Interviewer: The target is a DUF1569 domain-containing protein from Planctomycetales.

Target sequence: MSVVTKKVQGRRTVRYETLDELLAEAEQLATSNIRTLGNWSLGQNFKHIAMALDSSIDGSDFKLPAPMRFLMSLFMKRKFLTKSIPPGFKSTAKFIPDKTSTEDGLTALREAVARQKQESKRVPHPGFGKLTKKEWEDFNLRHAEMHMSFIVPNN

Starting minibinder: DEEEEEEEELLEELRKAIAKGKKNGEIDPAKVYKLFLKSAKKSGIPVDKKFLKLLAKVIAHLAKSAANGDDDVDDEVYEELLEFAEDYLYQ

In silico complex, binder last:
Amino acid sequence: MSVVTKKVQGRRTVRYETLDELLAEAEQLATSNIRTLGNWSLGQNFKHIAMALDSSIDGSDFKLPAPMRFLMSLFMKRKFLTKSIPPGFKSTAKFIPDKTSTEDGLTALREAVARQKQESKRVPHPGFGKLTKKEWEDFNLRHAEMHMSFIVPNN
Amino acid sequence: DEEEEEEEELLEELRKAIAKGKKNGEIDPAKVYKLFLKSAKKSGIPVDKKFLKLLAKVIAHLAKSAANGDDDVDDEVYEELLEFAEDYLYQ
């Protein structure tokens, strides 16, 4: 039975200023007693975030139709970059993670974060079109925060 | 390529129409409507009742923004657009 992510209660409030902060929390969660509120395991969450980070460099075979990208940029980009990204958007099959152990997901995330520091080139965002490197960084943090918010401590 | 170049030209015309409306304090709603429709048809977006409702809200917002010099986004426009984008943006 799948979880309706838009309706999930009890998510953490999560905010990162840097990808290093994201990775540090991922390392801590990997050795902590946690549970996930969504449909993905801890490892799958880490893997998905890593895949999204890599796509800012490698691109994807997906983009919104041009008028939608225009409207997204006009009305939604600022909130996504500076405030939060809401849960509940569907992933394309390419970005849905396979069954992934915590260690494999964490390894993928470490490598993706390192790659963000090494590569200067970024591709256009599938929903917003061209982004600066800073805007991409902000998007990646907000996206990671949304997914990490579904990972909570076991009491 | 040629398809991407044509899409960019339409978007540029749309940007110019909106910028002109902001400068003048008054959007030309017929021109903006026509450009959005042309872009939607070219991009394969169904021009159905739901899309036309969104477009009407977008144009009304742009007109208000131009008249007031106000860049705030109406929550209703934001939420309607979010619903349209729901199936496309990955998480």

Designer: All the structures and binding outcomes we discuss are computed predictions, not measurements.

Interviewer: Binder Val77 rests against target Phe75. What would you expect valine 77 to leucine to do to binding?

Designer: Probably nothing, so the starting design remains the current lead. Leucine meets the same ring, and its extra carbon finds no new partner.

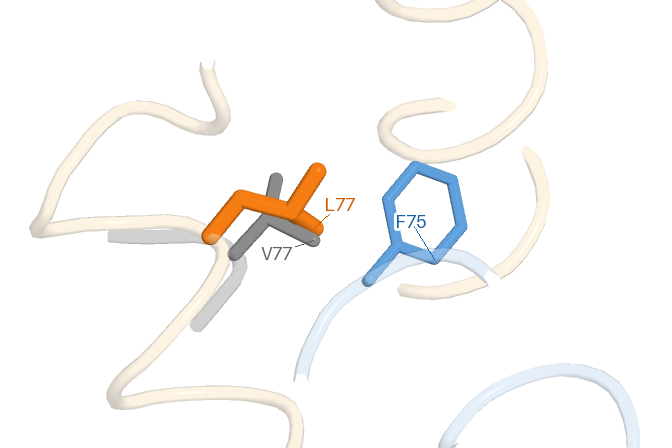
Valine 77 to leucine beside target Phe75, with the old side chain gray, the new one orange and target residues blue. In every panel, a dashed line is a polar contact in that particular model; the description keeps to bonds found in a majority of the models.

Interviewer: Binder Leu89, in the tail, touches target Leu64, Met72, Phe80 and Phe89. What happens to affinity with leucine 89 to tryptophan?

Designer: Predicted affinity holds steady. Tryptophan trades target Met72 and Phe80 for Phe62 and Gly127, apparently an even exchange.

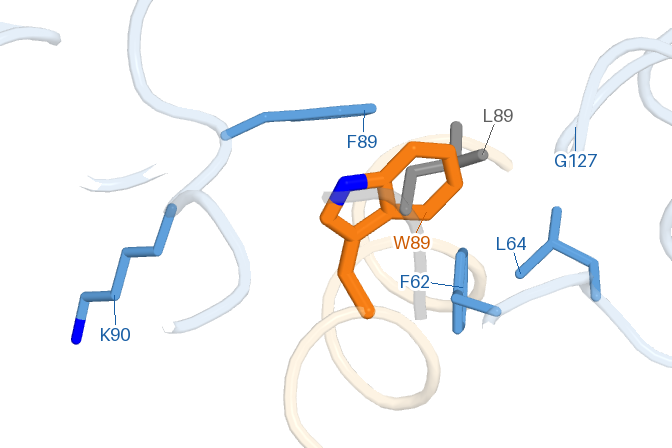
Leucine 89 to tryptophan near target Phe62, Leu64 and Phe89, with the old binder overlaid on the new pose.

Interviewer: Binder Val73 touches target Phe75, while Glu86 forms a salt bridge with target Lys6 and touches Phe89. Does valine 73 to serine with glutamate 86 to valine outperform the current lead?

Designer: No, it is modelled as on par. Serine lets go of the target, and valine keeps only Phe89, suggesting that neither lost contact is essential.

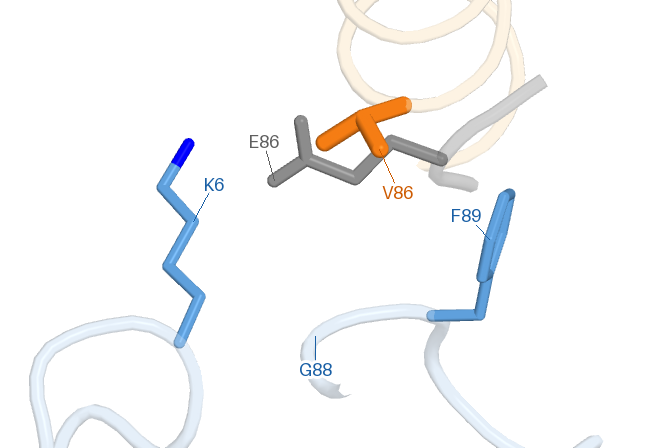
Glutamate 86 to valine near target Lys6 and Phe89.

Interviewer: Binder Glu7 touches target Ala66, and the terminal Gln91 hydrogen-bonds to target His48, Gly88, Phe89, Ser91 and His143. Gain, loss or no change from glutamate 7 to aspartate plus glutamine 91 to arginine?

Designer: No change is predicted. Aspartate still reaches target Ala66, but arginine finds no lasting partner. Those hydrogen bonds may be worth little at a mobile chain end, where water competes for them.

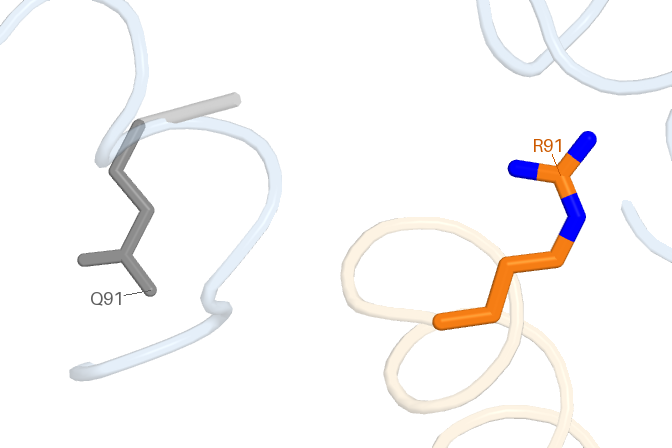
Glutamine 91 to arginine, with the old binder overlaid and no target residue close enough to draw.

Interviewer: Binder Val58, in helix 3, sits against target Leu71 and Phe75, and Glu86 still pairs with target Lys6. Is valine 58 to phenylalanine with glutamate 86 to tryptophan an upgrade?

Designer: No, a predicted downgrade. Phenylalanine adds target Leu74, and tryptophan moves to target Gly88 and Lys90, while binder Leu89 loses target Leu64. The bulky rings may disturb the fit, though I cannot separate their effects.

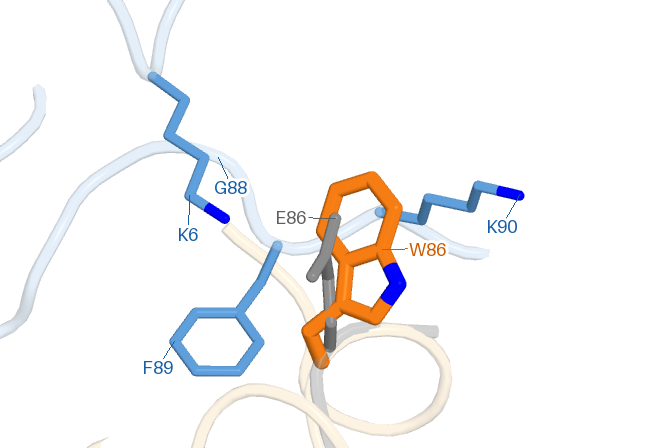
Glutamate 86 to tryptophan near target Lys6, Gly88 and Lys90.

Interviewer: Binder Ser43, in helix 2, lies against target Pro67. What should serine 43 to phenylalanine do to binding?

Designer: Probably weaken it. The ring keeps target Pro67 and adds Ala66, so the contacts don't explain the drop. This spot may simply suit a small residue.

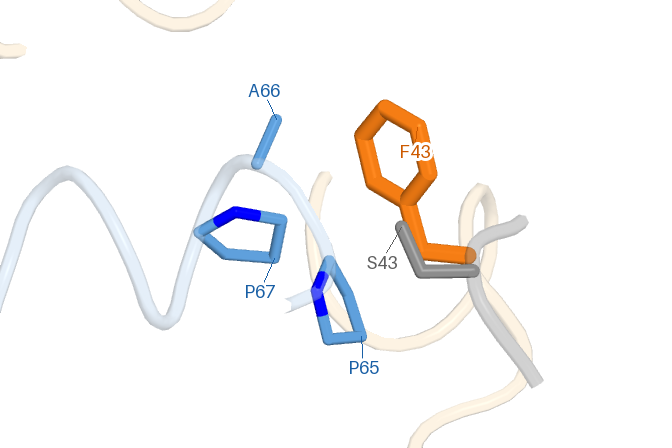
Serine 43 to phenylalanine beside target Pro65, Ala66 and Pro67.

Interviewer: Back to binder Gln91 and its hydrogen bonds. What happens with glutamine 91 to asparagine alone?

Designer: Computed affinity stays about level. The shorter amide has no stable hold on the target, which again suggests that glutamine's polar network adds little.

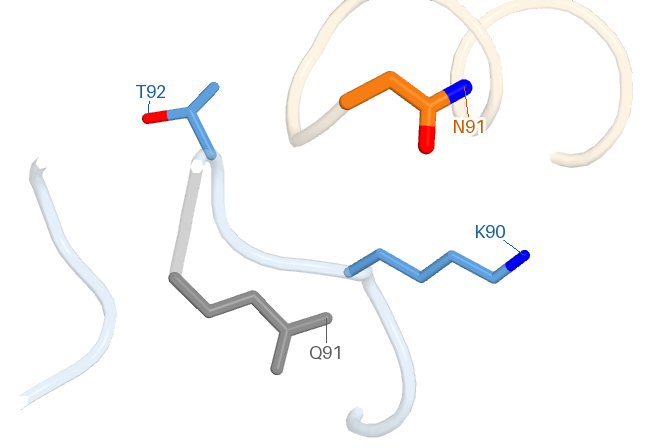
Glutamine 91 to asparagine near target Lys90 and Thr92, with the old binder overlaid.

Interviewer: Binder Glu7 still touches target Ala66, and Glu86 meets target Lys6 and Phe89. Does glutamate 7 to alanine with glutamate 86 to arginine beat the current lead?

Designer: Yes, in the prediction, and this variant becomes the current lead. Alanine only grazes target Ala66, whose backbone now accepts a hydrogen bond from binder Glu4. Arginine lies along target Lys6 and Phe89 and hydrogen-bonds to the backbone of Pro87. That may outweigh having two positive charges close together, but either swap could be responsible.

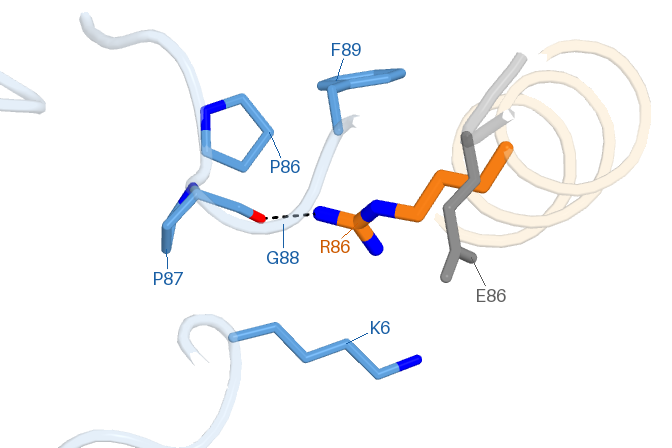
Glutamate 86 to arginine near target Lys6, Pro87 and Phe89.

Interviewer: Binder Glu4 also forms a salt bridge with target Arg69, while Leu81, in helix 4, contacts target Leu71, Phe75 and Met76. Gain, loss or no change from glutamate 4 to alanine with leucine 81 to valine?

Designer: A predicted gain, and both swaps carry forward. Alanine leaves the interface, valine keeps all three partners, and binder Glu8 and Leu82 pick up target Lys63 and Phe80, respectively. Smaller side chains may let the helices settle better, though neither swap is isolated.

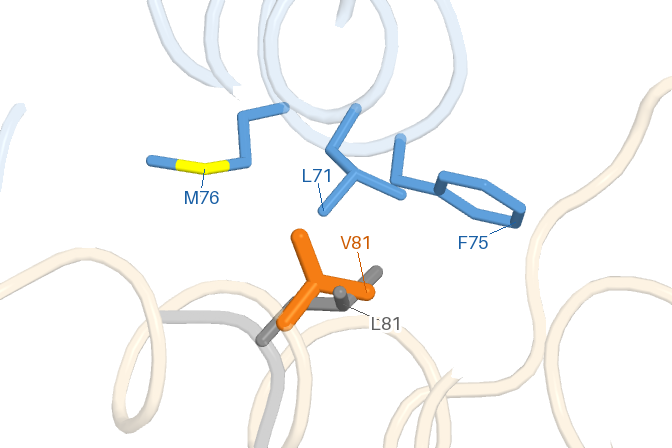
Leucine 81 to valine against target Leu71, Phe75 and Met76.

Interviewer: Binder Val81 now occupies that patch, and Asp75 forms a salt bridge with target Lys79. Is aspartate 75 to phenylalanine with valine 81 to isoleucine an upgrade?

Designer: No, it is modelled as a large downgrade. Phenylalanine loses the bridge without finding a partner, and isoleucine no longer reaches target Leu71. A stranded greasy ring or a poorer fit at position 81 could be to blame.

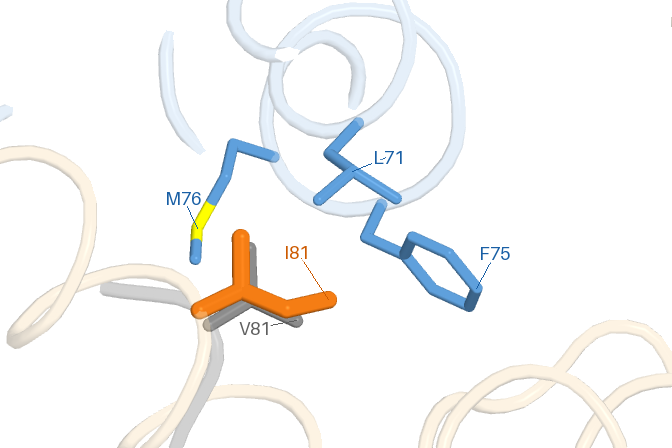
Valine 81 to isoleucine near target Leu71, Phe75 and Met76.

Interviewer: In the current lead, binder Asp75 pairs with target Lys79, and Gln91 touches target Phe89 and Met146. What would you expect from aspartate 75 to glutamate with glutamine 91 to isoleucine?

Designer: Probably no difference. Glutamate preserves the salt bridge. Isoleucine touches target Phe89 and His143 and retains the backbone hydrogen bonds to Lys90 and Ser91, so the swaps seem to replace about what they remove.

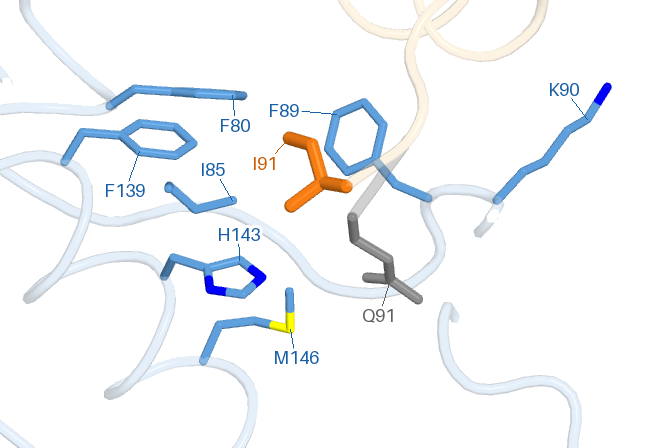
Glutamine 91 to isoleucine near target Phe89, His143 and Met146.

Interviewer: What happens when the binder's partner for target Lys79 changes alone, aspartate 75 to serine?

Designer: Predicted affinity holds steady, although the salt bridge disappears. Losing that bridge is therefore unlikely, by itself, to explain the earlier large drop.

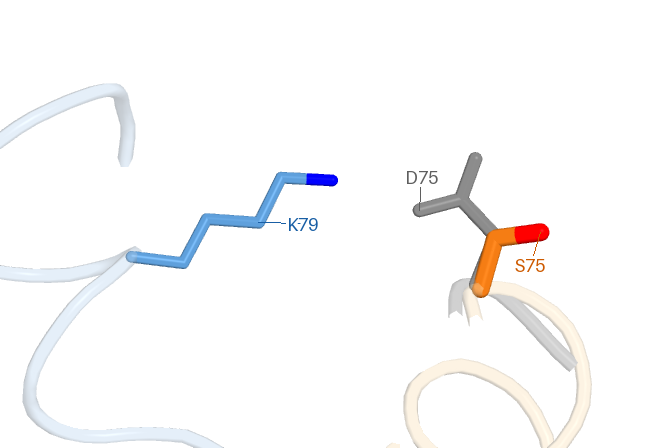
Aspartate 75 to serine near target Lys79.

Interviewer: Binder Gln91 remains against target Phe89 and Met146. Does glutamine 91 to leucine outperform the current lead?

Designer: It is predicted to, and becomes the current lead. Leucine keeps the backbone hydrogen bonds and nestles against target Phe89, Phe139 and His143, while binder Tyr88 and Leu89 gain target Leu64. Shape probably matters as well as greasiness, since isoleucine, which branches nearer the backbone, does not reach target Phe139.

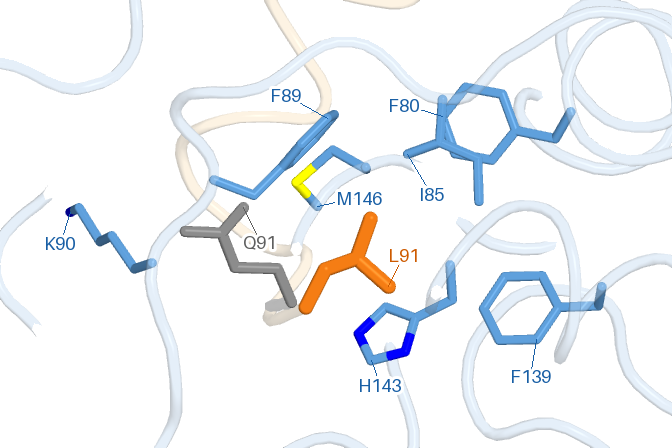
Glutamine 91 to leucine among target Phe89, Phe139 and His143.

Interviewer: With binder Leu91 against those rings, Leu89 touches target Leu64, Met72 and Phe89. Gain, loss or no change from leucine 89 to asparagine with leucine 91 to phenylalanine?

Designer: A computed loss. Asparagine disengages, and phenylalanine shifts to target Met72, Phe80 and Phe89, abandoning Phe139, His143 and the backbone hydrogen bonds. One ring apparently cannot cover for two leucines.

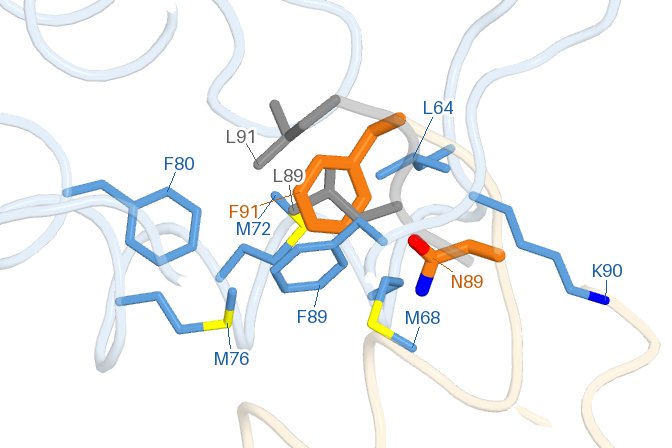
Leucine 89 to asparagine and leucine 91 to phenylalanine near target Met72, Phe80 and Phe89, with the old binder overlaid.

Interviewer: Binder Tyr88, at the end of helix 4, contacts target Leu64, Pro65 and Met68. Is tyrosine 88 to phenylalanine an upgrade?

Designer: No, a steep downgrade in predicted binding. Of those partners, only Met68 remains. The hydroxyl is the sole chemical difference, so it may help position the ring, although no hydrogen bond is evident to explain so large an effect.

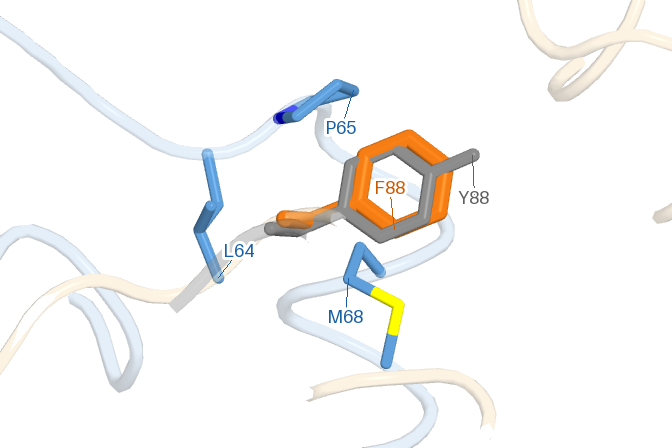
Tyrosine 88 to phenylalanine beside target Leu64, Pro65 and Met68.

Interviewer: Binder Tyr88 keeps those three partners, then, and Ser39 just brushes target Pro67. What should serine 39 to leucine with tyrosine 88 to arginine do to binding?

Designer: Probably weaken it. Leucine contacts target Ala66 and Pro67, but arginine holds only Met68, and binder helix 1 loses contacts with target Pro67 and Phe70. Removing tyrosine is a plausible cause, though leucine may contribute.

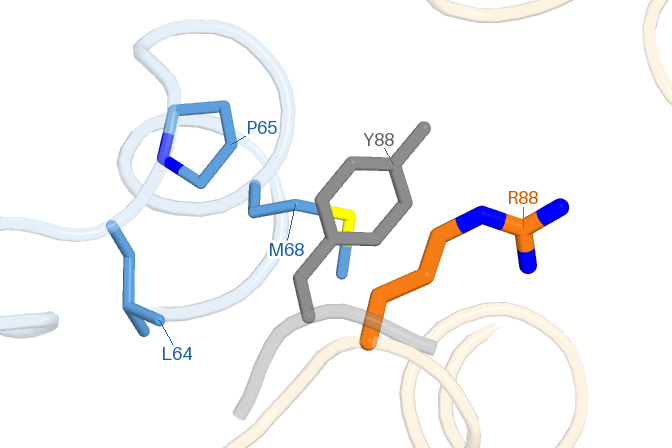
Tyrosine 88 to arginine beside target Leu64, Pro65 and Met68.

Interviewer: Which design is best overall?

Designer: The variant combining glutamate 4 to alanine, glutamate 7 to alanine, leucine 81 to valine, glutamate 86 to arginine and glutamine 91 to leucine. It is predicted to bind far better than the start, and its interface is modelled with confidence.

Final sequence: DEEAEEAEELLEELRKAIAKGKKNGEIDPAKVYKLFLKSAKKSGIPVDKKFLKLLAKVIAHLAKSAANGDDDVDDEVYEEVLEFARDYLYL

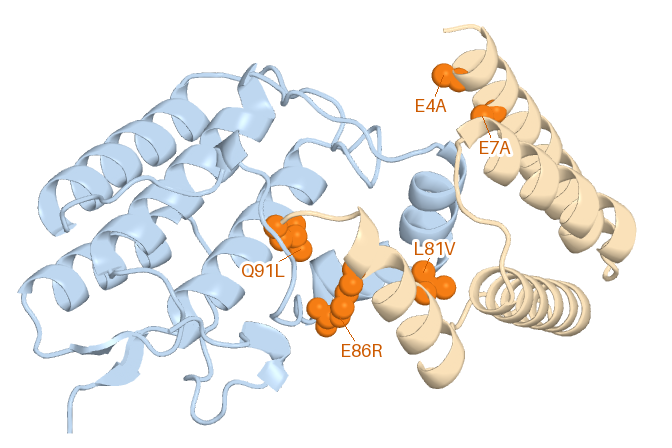
The final complex, with the target pale blue, the binder pale orange and side chains that differ from the start as orange spheres.

Interviewer: What does this target want from a binder?

Designer: The predictions favor close nonpolar cover of the target helix bearing Phe70, Leu71, Phe75 and Met76, supplied by binder residues including Leu14, Ile18, Phe36, Val58 and Val81. Near the binder's end, they favor tyrosine at 88, a hydrophobic residue at 89, and leucine at 91 reaching target Phe139. Alanines at 4 and 7, valine at 81 and arginine at 86 are supported only as parts of paired swaps, while the salt bridge from binder position 75 looks dispensable.

They argue against replacing binder Tyr88, even with phenylalanine, and against a large ring at 43. Less certainly, because the swaps come in pairs, they disfavor aromatic bulk at 58, 75, 86 and 91, isoleucine at 81 and a small polar residue at 89. Extra contacts seem to help only when the side chain fits without dislodging its neighbors.